Reading a minibinder interface on a TrfB-related DNA-binding protein

The binder covers a mostly helical surface of its target, a TrfB-related DNA-binding protein from Enterobacterales. A tyrosine and a tryptophan lie in the middle of this patch, with charged and polar residues around them and the target's N-terminal loop alongside.

Target sequence: MALPKVSLETWKSLESALKNMQPKTKEFVYDVVVNGKDVSQIAKEEGLSRQTIYEAVWKFATILEKSQREKLVPVYVWLPEDLAERVKKMAEPYQKKEEEN

Starting binder sequence: NEFAGLSEKELRAELEKSVTFYVSFLAADGISDNEELNEFAEEFWEAVVEFFAIKEEKRAEERKFLFEQMVKVFKEHGIEFYPKAEQ

Co-folded model of the target and the binder:
């Protein structure tokens, strides 16, 4: 539910996928997703709308999600029922649909 | 383009994920006013068209379908969307 937060290592692994993003755009996206800078602060400092920053972060999040989907790993753990439900909700976006139609 | 060759159903799925990300980002920053959200949503659609590479004239019916789906997904998140382009 929050803005994506990634390690520097993860950021570097995505540089090829991010090559079509303008250098200025990559710079403020990096500040958001790696350094955790506030979007409103960046908007003020760069003279940009918050909308512009959210759109750039959305594109980054899409690229990140597609990369992570290719690296999915299964987990098999015993959890209390309420924690198991929270984990299932977190995993839901990564589940394949079993039937379409 | 990563979205090239995707079926209408697959593009609809990607659209739903995109709306979910975008709404989540706006909510994290405390943006919840429906009028403000509408302004963000309208500009967002244009960004989606560009990012999905569906701007071509021959894809006009597909864009119309996906736009209608985007409105539906926003509504599922509690956002009433009424874009100017449809007036």
């Amino acid at each position: 539910m929050a803005l994506p937060k990634v390690s520097l290592e993860t950021w570097k692994s995505l540089e090829s996928a991010l090559k079509n993003m303008q250098p200025k755009t990559k710079e403020f996206v990096y500040d958001v997703v790696v350094n955790g800078k506030d979007v409103s602060q960046i908007a003020k400092e760069e003279g940009l709308s918050r909308q512009t920053i959210y759109e750039a972060v959305w594109k980054f999040a899409t690229i990140l999600e597609k990369s992570q989907r290719e690296k999915l790993v299964p987990v098999y753990v015993w959890l209390p029922e309420d924690l198991a439900e929270r984990v299932k909700k977190m995993a839901e976006p990564y589940q394949k649909k079993e039937e379409e139609n | 383009n990563e979205f090239a060759g995707l079926s209408e159903k697959e593009l609809r799925a990607e659209l739903e994920k995109s709306v979910t990300f975008y709404v989540s980002f706006l909510a994290a920053d405390g943006i919840s006013d429906n009028e403000e959200l509408n302004e963000f949503a309208e500009e967002f659609w244009e960004a989606v068209v560009e990012f999905f590479a569906i701007k071509e004239e021959k894809r006009a019916e597909e864009r119309k379908f996906l736009f209608e789906q985007m409105v539906k997904v926003f509504k599922e998140h509690g956002i009433e969307f009424y874009p100017k382009a449809e007036q």

The binder has 87 residues and meets this surface mainly through helices 1 and 2. Every structure and outcome here reflects a model's prediction, and none comes from a laboratory measurement. Each design is made from, and compared with, the best so far, called the reference. Mutations are always in the binder, and target residues are marked as such.

Problem 1. In helix 1, E14 grazes target K66 and L26 rests on target Y54. In helix 2, F40 meets target Q51 and Y54, while E43 touches target Q51 near target E55. What follows from combining E14→W, L26→V, F40→N and E43→N?

Solution. The design ranks lower than the start, and the model cannot place it reliably. Less hydrophobic cover for target Y54 is a possible cause, but the mutations cannot be judged separately here.

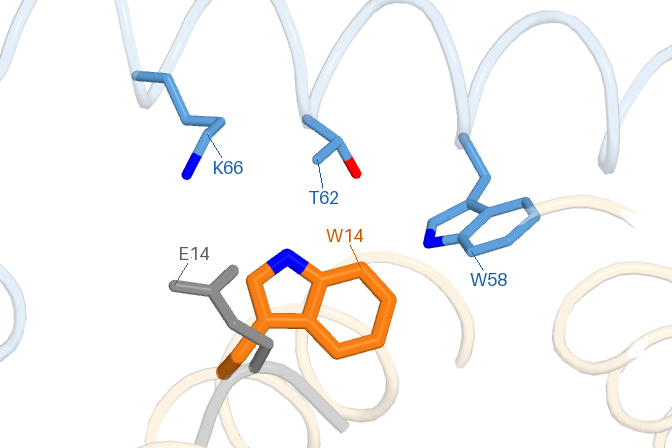
E14→W laid onto the earlier pose near target W58, T62 and K66, with the old side chain gray, the new one orange and target residues blue. Dashes in these pictures mark polar contacts in a single prediction; some don't hold up in repeat predictions, and the text doesn't count them.

Problem 2. F25, in helix 1, contacts A2, L3 and P4 in the target's loop and V57, W58 and A61 in its helix. How does F25→M fare?

Solution. It ranks far higher and becomes the reference. M25 lies against target L3, Y54 and V57, and binder F21 now reaches target P4. A flexible hydrophobic chain probably fits between loop and helix better than a rigid ring, leaving room for its neighbor.

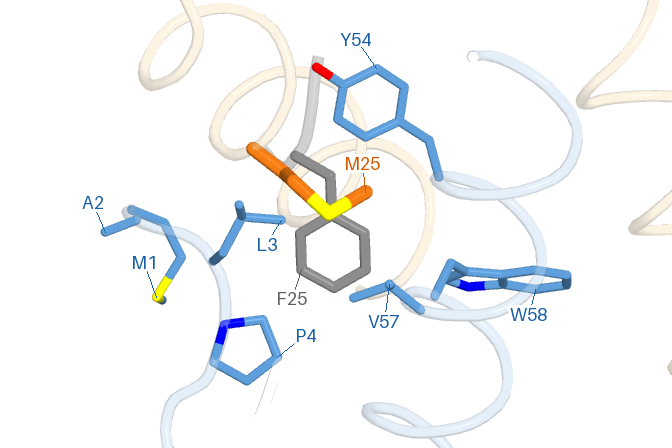
F25→M among target M1, A2, L3, P4, Y54, V57 and W58.

Problem 3. D29, in helix 1, touches target Y54 and forms a hydrogen bond with it. What does D29→L do?

Solution. The mutation is computed to be strongly unfavorable, leaving no dependable binding arrangement. Leucine has a similar shape to aspartate, but its side chain cannot accept a hydrogen bond, which suggests that the polar link to the tyrosine matters.

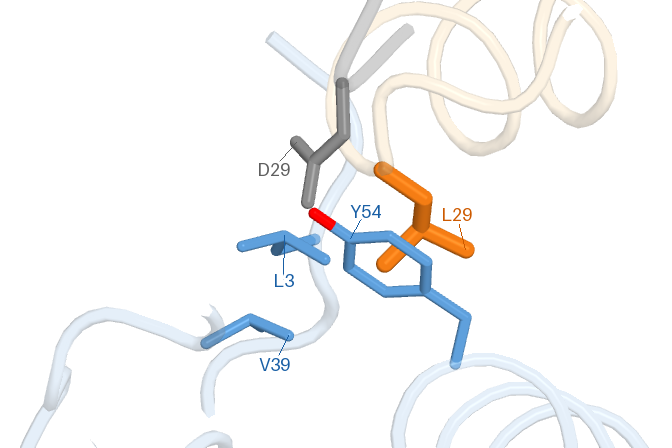
D29→L with target L3, V39 and Y54.

Problem 4. A28, in helix 1, sits against target A2. Where does A28→L rank?

Solution. It ranks far lower, and the binder's placement becomes uncertain. The space beside the target's N-terminus may suit a methyl group better than a bulky side chain.

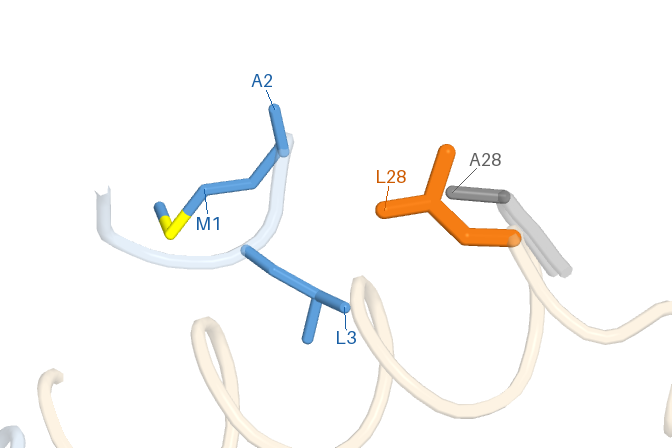
A28→L beside target M1, A2 and L3.

Problem 5. F52, in helix 2, leans on target W58. What is the effect of F52→L?

Solution. By the model, this design is much less likely to bind. L52 makes no lasting contact with the target, and binder A28 loses target A2. Leucine is still hydrophobic, but it apparently lacks the reach of the ring.

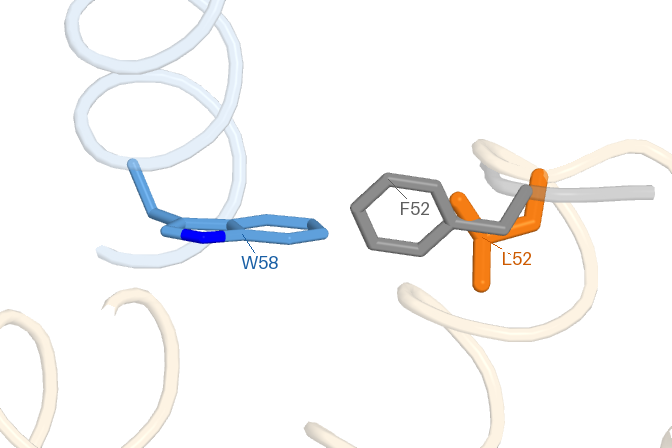
F52→L next to target W58.

Problem 6. Neighboring F51 lies across target W58, K59 and T62. How does the model judge F51→Q?

Solution. The design ranks far lower, with no trustworthy predicted complex. A polar amide is probably a poor substitute for a broad nonpolar face against the tryptophan and the carbon chain of the lysine.

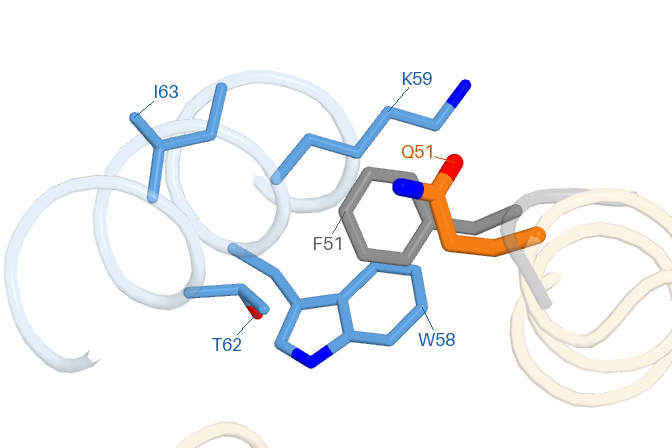
F51→Q with target W58, K59, T62 and I63.

Problem 7. K17, in helix 1, forms a salt bridge with target E65 and also sits near the positive charge of target R69. What happens with K17→W?

Solution. The mutation is computed to be favorable and joins M25 in the reference. W17 lies over target A61, T62 and E65. The added packing, perhaps helped by the loss of charge repulsion, seems to outweigh the salt bridge.

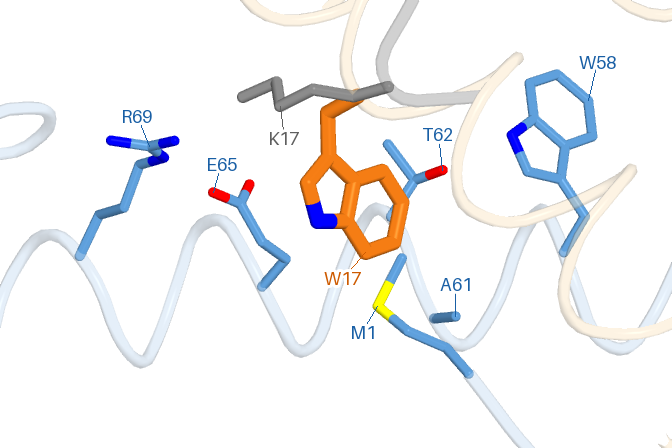
K17→W among target M1, W58, A61, T62, E65 and R69.

Problem 8. In this reference, E14 of helix 1 lies close to target E65, another negative residue. How does E14→Q compare?

Solution. It ranks lower. Q14 only brushes target T62 and E65. Removing a like charge might be expected to help, and the contacts do not explain the result.

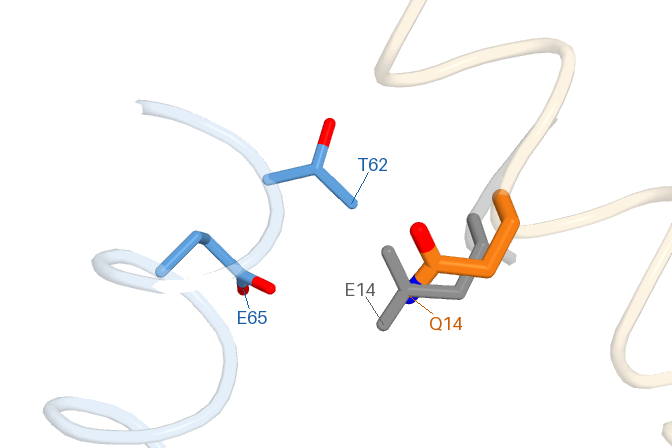
E14→Q near target T62 and E65.

Problem 9. W17 covers target A61, T62 and E65, F51 covers target W58, K59 and T62, and F52 meets target W58. Loop residue A53 has no regular target partner. What comes of W17→F, F51→Y, F52→L and A53→G together?

Solution. The combination is computed to be unfavorable. F17 and Y51 keep the same partners, and Y51 adds a hydrogen bond to target T62. However, L52 loses target W58, binder F3 loses target T62 and I63, and binder F21 loses target M1. F52→L is a plausible contributor, given its result alone.

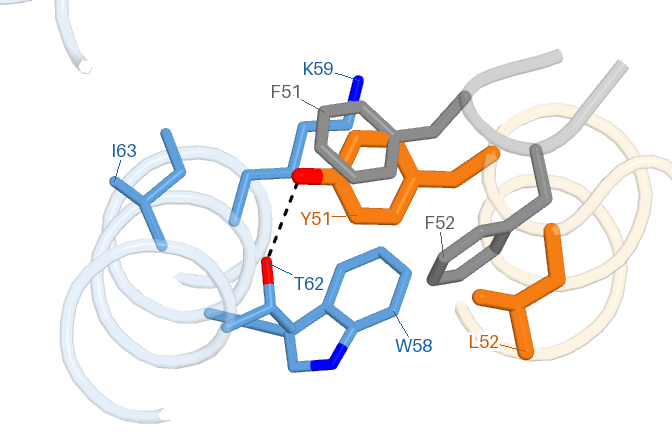
F51→Y and F52→L with target W58, K59, T62 and I63.

Problem 10. A28 of helix 1 still touches target A2. Does A28→T rank higher or lower?

Solution. It ranks far lower, and the model finds no convincing fit. Threonine adds bulk and branches close to the backbone, which tends to suit helices poorly, so either property could be responsible.

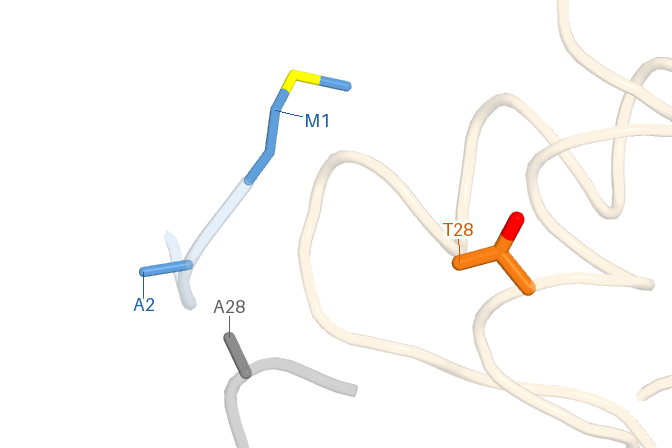
A28→T laid onto the earlier pose beside target M1 and A2.

Problem 11. K9 in helix 1 forms a salt bridge with target E98, as E36 in helix 2 does with target R50. F40 contacts target R50, Q51 and Y54, and E43 touches target Q51 near target E55. How do K9→G, E36→K, F40→W and E43→K fare as a group?

Solution. The model considers binding much less likely. W40 keeps its partners and adds a backbone hydrogen bond with target Q51, K43 still touches that residue, and binder D29 pairs with target R50. Both original salt bridges vanish, though, and binder M25, L26 and A28 lose target V57, Y54 and A2, respectively. These losses probably outweigh the gains, but no single mutation can be blamed.

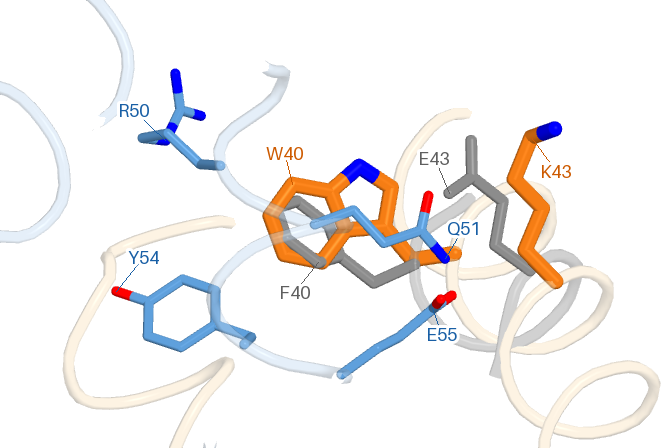
F40→W and E43→K with target R50, Q51, Y54 and E55.

Problem 12. What does A28→D do at the spot where helix 1 meets target A2?

Solution. The design ranks lower. D28 touches target M1 and A2 and hydrogen bonds to the latter's backbone, while binder F21 loses target M1. That bond may partly offset the cost of a larger side chain, which would explain a milder drop than with leucine or threonine.

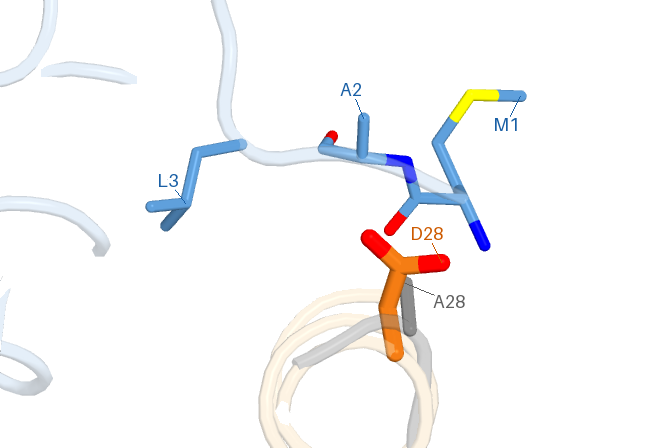
A28→D beside target M1, A2 and L3.

Problem 13. L26, in helix 1, rests on target Y54. What is the outcome of L26→V alone?

Solution. It is computed to be strongly unfavorable. V26 has no consistent target contact, and binder F21 and A28 lose target M1 and A2, respectively, although binder D29 gains a salt bridge with target R50. Valine is probably too short to reach the tyrosine.

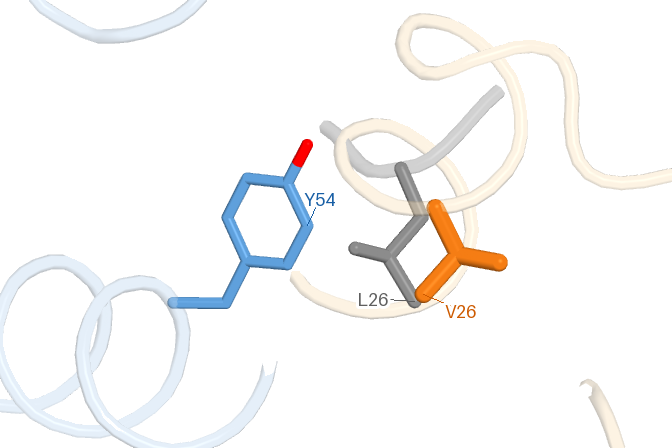
L26→V next to target Y54.

Problem 14. F3, in the binder's N-terminal loop, lies against target T62, I63 and K66. How does F3→I compare with the reference?

Solution. It is less likely to bind, by the model. I3 keeps no stable hold on the target, and binder F21 loses target M1. The ring seems to span a gap that isoleucine cannot.

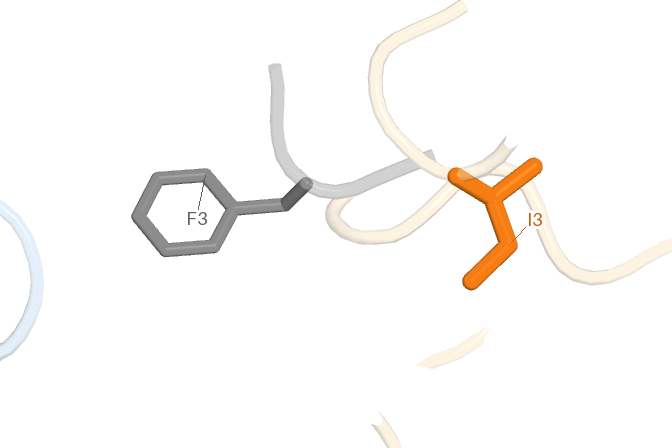
F3→I with the old binder laid onto the new pose and no target residue close enough to draw.

Problem 15. F40, in helix 2, sits against target R50, Q51 and Y54. What follows from F40→S?

Solution. The design ranks far lower. S40 only skims target Q51, and binder F3, A28 and A47 lose target I63, A2 and E55, respectively. Binder D29 gains a salt bridge with target R50. Such scattered changes suggest that the ring helps seat the whole binder.

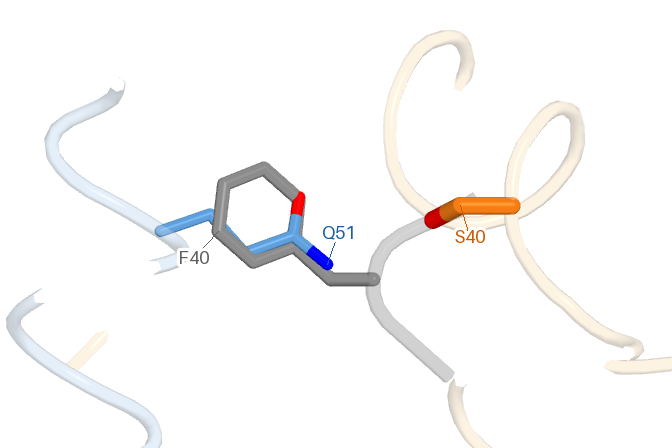
F40→S near target Q51, with the old binder laid onto the new pose.

Problem 16. What if the same ring, facing target R50, Q51 and Y54, undergoes F40→I instead?

Solution. This too is computed to be strongly unfavorable. I40 retains only target Q51. Binder D29 replaces E36 as the partner of target R50, while binder A28 and I31 lose target A2 and Y54, respectively. Hydrophobic character alone appears insufficient, and the shape of phenylalanine probably matters.

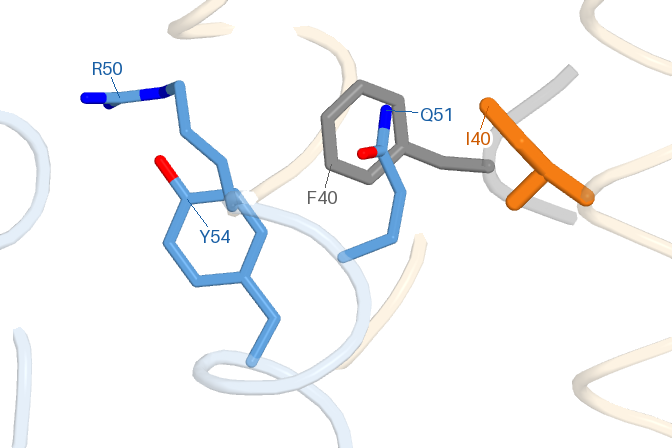
F40→I with target R50, Q51 and Y54.

Problem 17. Loop residue E2 touches target K66, E14 in helix 1 lies near target E65, and E43 in helix 2 meets target Q51 near target E55. E86, in the C-terminal loop, has no regular target partner. How do E2→Q, E14→Q, E43→G and E86→L fare together?

Solution. The design ranks higher and becomes the reference. Q2 keeps target K66, Q14 brushes target T62 and E65, G43 grazes target Q51 and E55, and L86 remains unengaged. Less negative charge near the target's glutamates may help. Still, E14→Q alone ranks lower and the others are untested singly, so the credit belongs to the set.

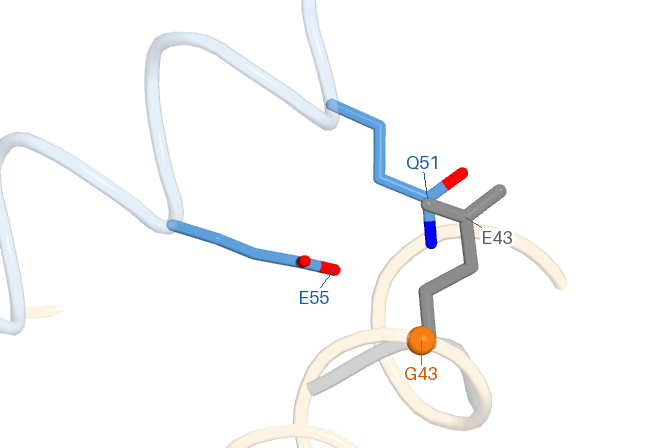
E43→G near target Q51 and E55.

This last design is the best overall and ranks far higher than the start, with a confidently predicted interface. It carries E2→Q, E14→Q, K17→W, F25→M, E43→G and E86→L.

Final binder sequence: NQFAGLSEKELRAQLEWSVTFYVSMLAADGISDNEELNEFAEGFWEAVVEFFAIKEEKRAEERKFLFEQMVKVFKEHGIEFYPKALQ

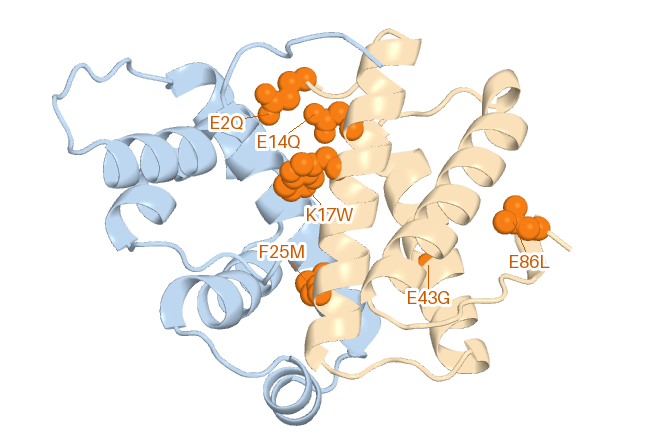
The whole final complex, with the target pale blue, the binder pale orange and side chains that differ from the start as orange spheres.

The predictions favor a binder that surrounds target Y54 and W58 with closely fitted hydrophobic side chains. Around target Y54, they prefer flexible methionine at binder position 25, leucine at 26 and phenylalanine at 40, with D29 supplying a hydrogen bond and E36 pairing with nearby target R50. Around target W58, they prefer phenylalanine at binder positions 51 and 52. Binder S18, F21, Y22, F44 and V48 also contact this tryptophan, though none is varied here. Toward target T62, the favored residues are aromatic: tryptophan at binder position 17 and phenylalanine at 3. Beside the target's N-terminus, alanine at binder position 28 outranks every replacement tried.

The predictions argue against shortening the side chains at binder positions 3, 26, 40 and 52, enlarging 28, putting a polar amide at 51 or removing the hydrogen bond at 29. Trimming negative charge around the edge is favored only as a combination, and a new hydrogen bond or salt bridge does not lift a design above the reference when packing is lost elsewhere.